User: The target is a peptidase from a viral metagenome, possibly one domain of it, and the binder is a 76-residue minibinder.

Target: MCLSLLRSLFCAKGGELPSPGNWIPWDNIIIQDGKLTVILPVGVKYWLCGVGESGSMDPVMDAGTMCLMFEVKDGTPVSADDLIVGDIAVYRKPTEVNNFLIRHRIIGKGEDELGRYFTFRGDNNNSPDKFRIRDDMVRWVVAAMFYGKEET

Starting binder: SNYIRIDIYFFETPEAVFMVVLASTGRVEVFRRDKRGIITDLGSREMDSSDPRAVRAFLEEVAPEVADAFAERLGV

Modelled complex:
Amino acid sequence: MCLSLLRSLFCAKGGELPSPGNWIPWDNIIIQDGKLTVILPVGVKYWLCGVGESGSMDPVMDAGTMCLMFEVKDGTPVSADDLIVGDIAVYRKPTEVNNFLIRHRIIGKGEDELGRYFTFRGDNNNSPDKFRIRDDMVRWVVAAMFYGKEET
Amino acid sequence: SNYIRIDIYFFETPEAVFMVVLASTGRVEVFRRDKRGIITDLGSREMDSSDPRAVRAFLEEVAPEVADAFAERLGV
């Protein structure tokens, strides 16, 4: 059995999603004095944002999840070159003139005559998003998530 | 400096959990998550974020429920 056939058999599965990359080195995460500290390089723009009720990223992200996100921008420490399959990212929908943003998981990368593109899917969706997302359409990447847990 | 420091505090009340974020750039952000999981952005302000009295004064405006807890944790 050839190696390529073996890879096809093990890659053709449902259910398990690829893991995101590591956006914050462990040395830059400090828990001390009743707080959590995150250290970022100068030039990284961040955004703290809650998760809506859409359900498209359930169960990993649902209502009540806070995300720490980094802007994806060429010429900064966080660029499209750093994105990997498994990252959760926010992209601008290609068919909208407004900043209509979608937060989904990168499930693939490819290249065509227009250059590199990413493909996305909501974790709870049955099919991929129908767009080929270019570097300049990816606006944010999720670096950390905070889950609230109520005491029972 | 060559880096940005973000300090994140959580404070729990009977009704909600508050997230208070102090950036070394001076940006202070406050969020509230209620028991249903609804997150409200209670506001942000530029200030001397290394001064806990300034941050407490802002919390008294936007999240008074946790201003005393913040002050106690930071020793003010």

What is the site like?

Reply: The binder's first strand pairs with the target backbone at L36, V38 and L40, while its sheet covers a largely hydrophobic surface including target Y46, L48, M66 and F146. All structures and mutation effects here come from computation, not from experiment.

User: What does the first trial, R5A/I6M, do?

Reply: Binder R5 lies against target T37 and I39, and I6 against L40 and Y46. The pair is predicted to impair binding. M6 adds target L68, but A5 only grazes its neighbors. Lost packing may be responsible, though neither mutation is isolated.

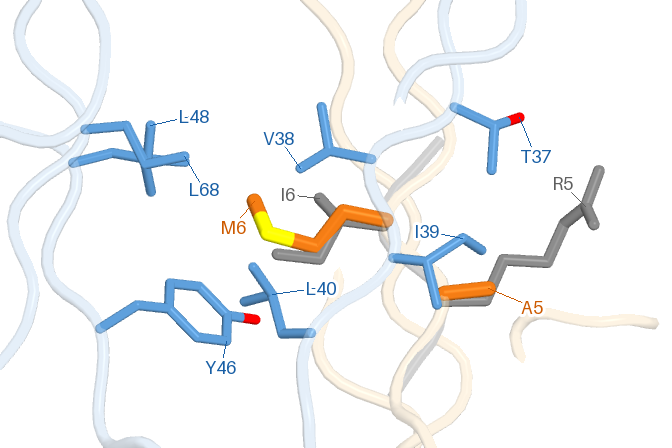
R5A/I6M near target T37, I39, Y46 and L68, with old side chains gray, new ones orange and target residues blue. These views use one predicted model apiece and draw its polar contacts as dashes; a bond that most other predictions lack is treated as absent in the text.

User: What about M19Q?

Reply: M19, on the binder's second strand, touches target M66 and F146. Glutamine is predicted to diminish binding sharply. No reliable bound arrangement emerges, probably because a polar amide is costly to bury between greasy side chains.

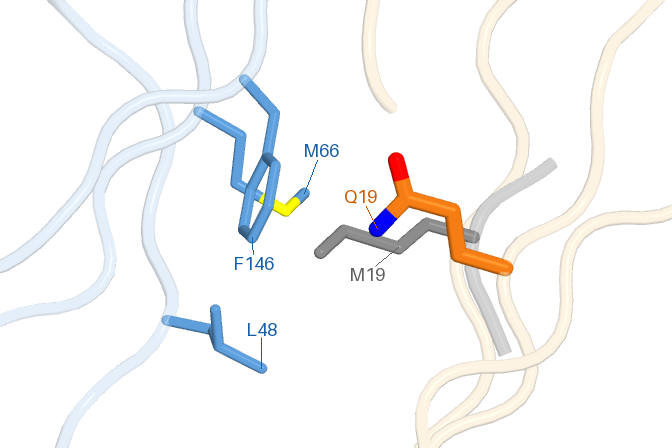
M19Q beside target L48, M66 and F146.

User: And I4K/I8R?

Reply: Binder I4 touches target V42, I8 touches L36 and F146, and both make backbone hydrogen bonds. Together the mutations are predicted to impair binding severely. The binder cannot be placed with confidence. Charges plausibly suit these nonpolar surroundings poorly, but either could be to blame.

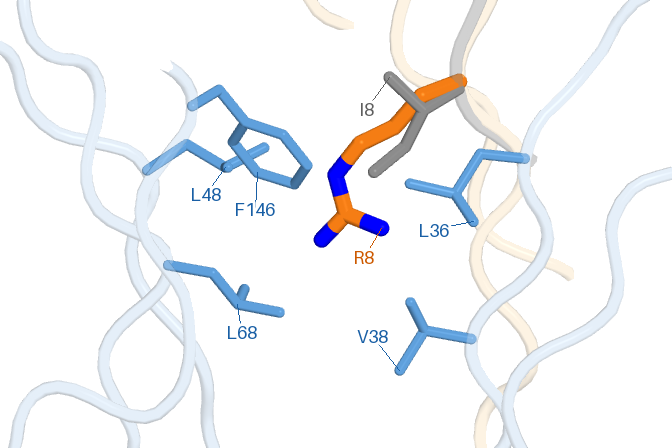
I8R laid onto the earlier pose, near target L36, V38 and F146.

User: How does D7T fare?

Reply: Binder D7 rests against target K35 and hydrogen-bonds to T37. Threonine is predicted to diminish binding greatly. Both contacts survive, with small shifts elsewhere, so the contacts do not explain a loss this large.

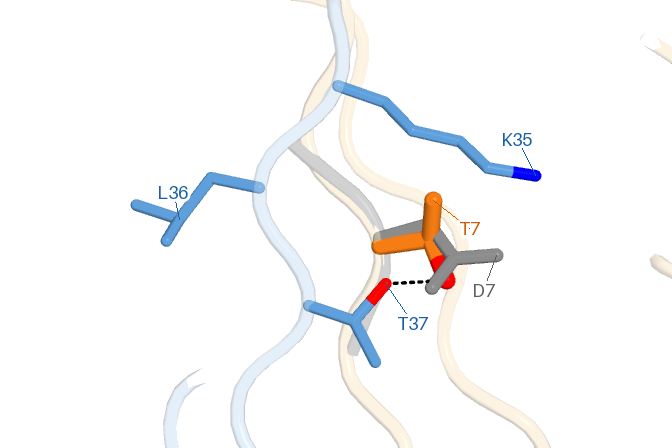
D7T beside target K35, L36 and T37.

User: What happens with I6V/D7T?

Reply: This also shortens binder I6, which meets target L40 and Y46. Relative to the start, it is predicted to impair binding heavily. There is no trustworthy pose to inspect, and D7T alone may account for the loss.

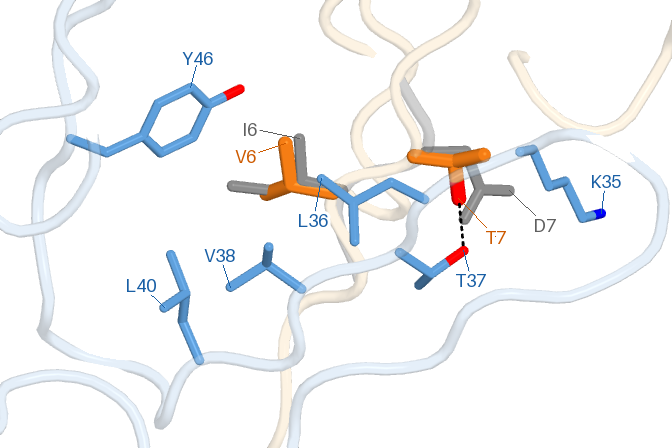
I6V/D7T near target K35, T37, L40 and Y46.

User: And Y3A/R5K?

Reply: Binder Y3, in the opening loop, leans on target I39, while R5 touches T37 and I39 near the positive K35. The combination is predicted to boost binding and becomes the current lead. A3 meets target V42, K5 keeps T37, and binder I4 gains L40 and Y46, although binder N2 loses a backbone hydrogen bond. Less charge repulsion or a resettled loop may help, but the two cannot be separated.

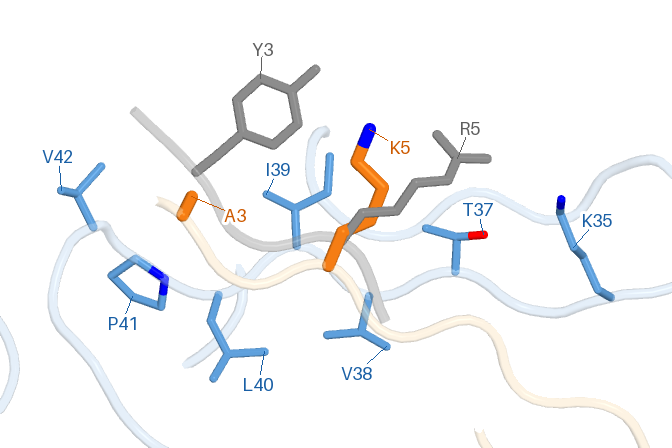
Y3A/R5K near target K35, T37, I39 and V42.

User: What does I8L/E29V do to that lead?

Reply: Binder I8 contacts target L36 and F146, and E29, on the third strand, hydrogen-bonds to Y46. This trial is predicted to diminish binding strongly. L8 keeps the same partners, whereas V29 has no stable contact. The missing hydrogen bond is a plausible cause, though leucine's different branching may contribute.

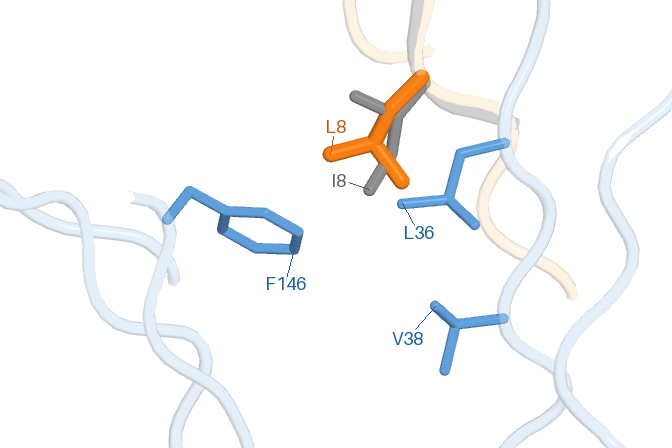
I8L beside target L36, V38 and F146.

User: How about Y9F/R33H?

Reply: Binder Y9 lies along target K35, and R33 hydrogen-bonds to the backbone of G64 and G148. Predicted binding is essentially unchanged, so the lead stays. F9 retains target K35, and H33 touches G148 without those bonds, suggesting they are dispensable.

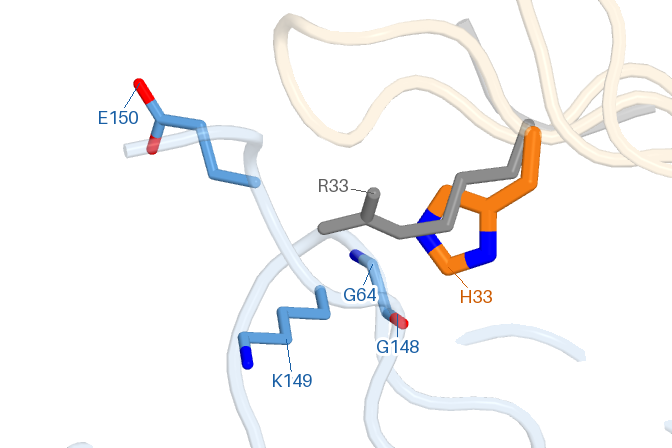
R33H near target G64, G148 and K149.

User: And R33F?

Reply: This replaces the same arginine, which both touches and bonds to the two target glycines. Phenylalanine is predicted to improve binding, making Y3A/R5K/R33F the current lead. The ring keeps target G148 and reaches M66, probably extending the hydrophobic interface without the cost of stripping water from a charge.

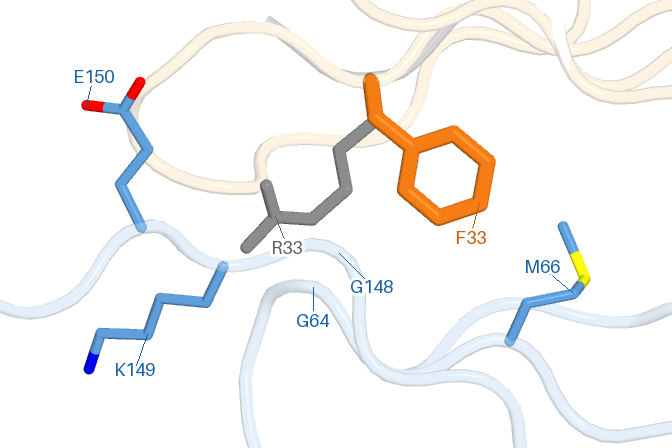
R33F near target G64, M66 and G148.

User: What does R36Q do?

Reply: Binder R36 sits in a loop and just brushes target K149. Binding is predicted to hold steady, and the mutation is not kept. Glutamine's contact is equally faint, so this position seems peripheral.

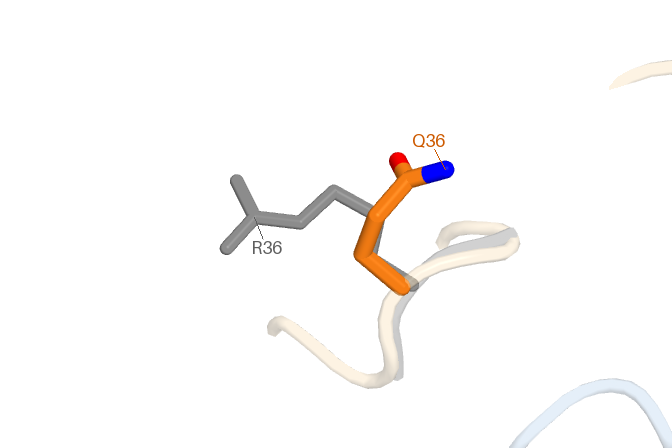
R36Q, with no target residue close enough to draw.

User: And F10V/E29P?

Reply: Binder F10 rests on target F146, and E29 bonds to Y46. Replacing both is predicted to impair binding. V10 makes no lasting contact, and P29 only skims target L48. Either loss could matter, and proline may also disturb the strand because it lacks a backbone amide hydrogen.

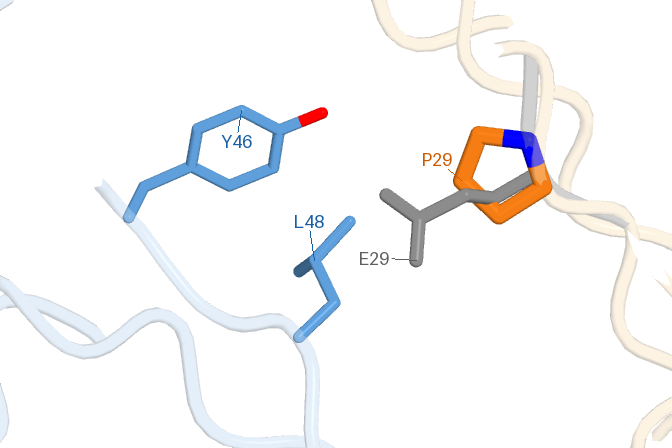
E29P beside target Y46 and L48.

User: What about I8M?

Reply: Binder I8 sits against target L36 and F146. Methionine leaves predicted binding about level and is not adopted. It keeps both partners and adds target V38, so the spot appears to accept a flexible hydrophobic chain without rewarding the extra reach.

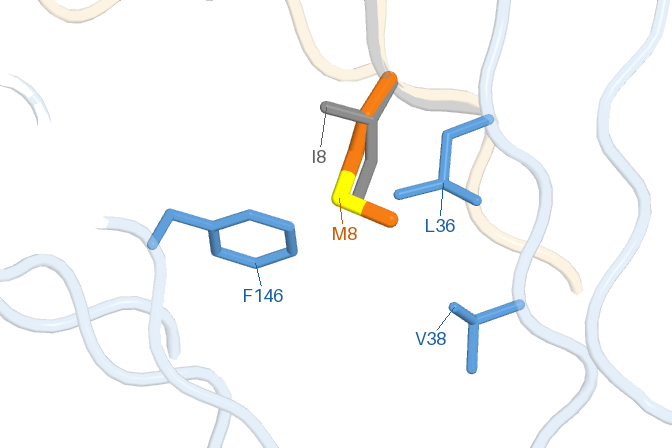
I8M near target L36, V38 and F146.

User: How does D7Q compare with the lead?

Reply: There, binder D7 forms a salt bridge with target K35 and a hydrogen bond to T37. No appreciable change in binding is predicted, and aspartate stays. Q7 loses both bonds but still touches K35. Although the background differs, this argues against lost charge alone explaining D7T.

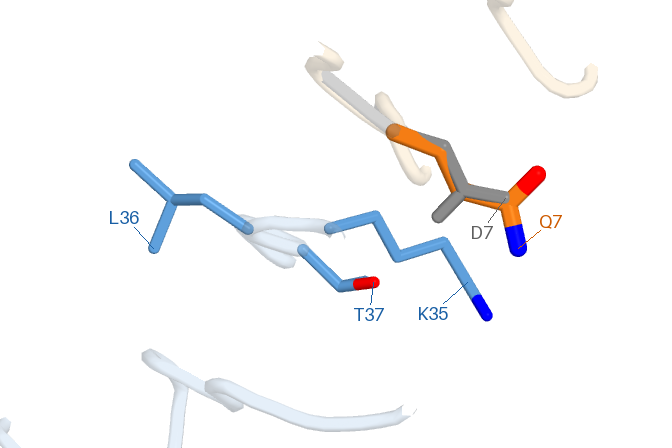
D7Q beside target K35, L36 and T37.

User: And I8L/F31Q?

Reply: Binder I8 meets target L36 and F146, while F31, on the third strand, covers L48 and M66. The pair is predicted to diminish binding. L8 holds its contacts, but Q31 loses target L48; binder M19 and E29 also part from target F146 and Y46, respectively. Reduced hydrophobic cover is a likely cause, though I8L is never tried alone.

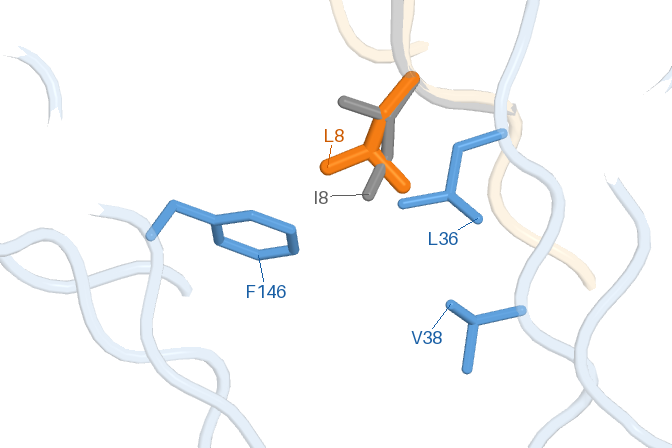
I8L with target L36, V38 and F146.

User: What does Y9L do?

Reply: Binder Y9 flanks target K35. With leucine, binding is predicted to stay much the same, so tyrosine remains. L9 still touches that lysine, suggesting an aromatic ring is unnecessary.

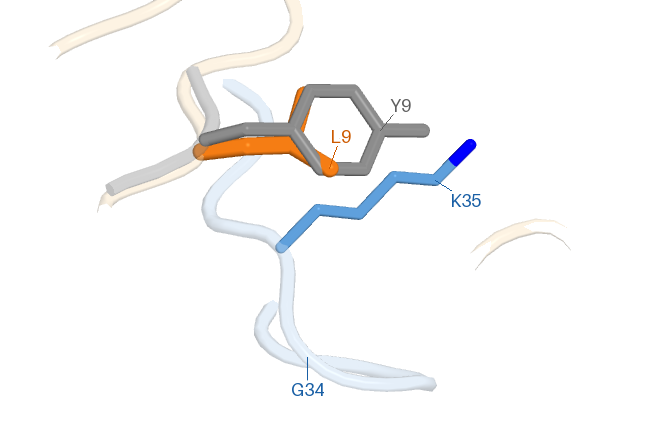
Y9L beside target G34 and K35.

User: And I4Y/D7W?

Reply: Binder I4 nestles against target L40 and Y46, and D7 bonds to K35 and T37. These mutations are predicted to impair binding. Y4 keeps its backbone bond but loses its packing, W7 touches its neighbors without polar bonds, and binder A3 leaves target V42. Since D7Q tolerates losing those bonds, bulk at either position is the likelier problem.

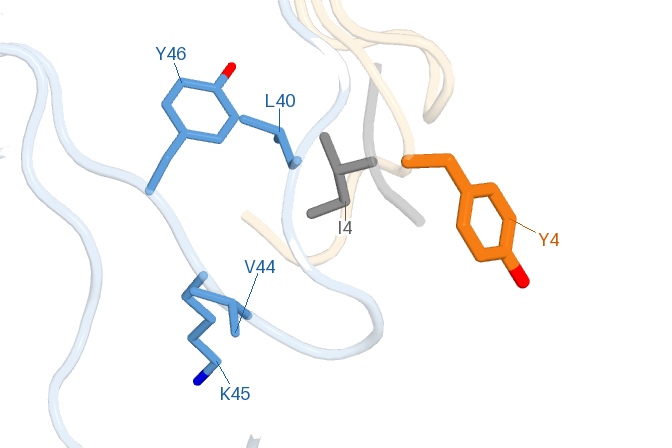
I4Y near target L40, V44, K45 and Y46.

User: Which design comes out best overall?

Reply: Y3A/R5K/R33F, which is predicted to boost binding greatly over the start and has a confidently modelled interface.

Final binder: SNAIKIDIYFFETPEAVFMVVLASTGRVEVFRFDKRGIITDLGSREMDSSDPRAVRAFLEEVAPEVADAFAERLGV

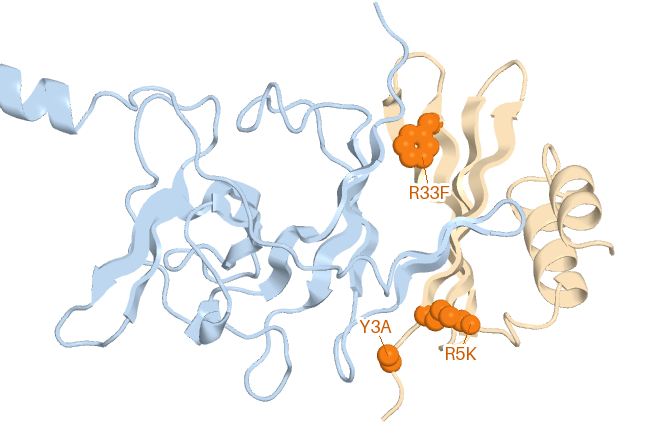
The final complex, with the target pale blue, the binder pale orange and the Y3A/R5K/R33F side chains as orange spheres.

User: So what does this target want from a binder?

Reply: The predictions favor backbone pairing from binder positions 4, 6 and 8 to target L40, V38 and L36, with aliphatic side chains: isoleucine at each, or methionine at 8. They also favor hydrophobic cover over target L48, M66 and F146 from binder F10, M19, F31 and F33, with single mutations supporting 19 and 33. Binder A3 and K5 are favored as a pair, and E29's hydrogen bond to target Y46 looks worth keeping, though it is never tested alone. Binder positions 9 and 36 tolerate the changes tried, and 7 accepts aspartate or glutamine.

The predictions disfavor threonine at 7 and glutamine at 19. On the less direct evidence of paired mutations, they also argue against charges at 4 and 8, large rings at 4 and 7, and giving up the phenylalanines at 10 and 31.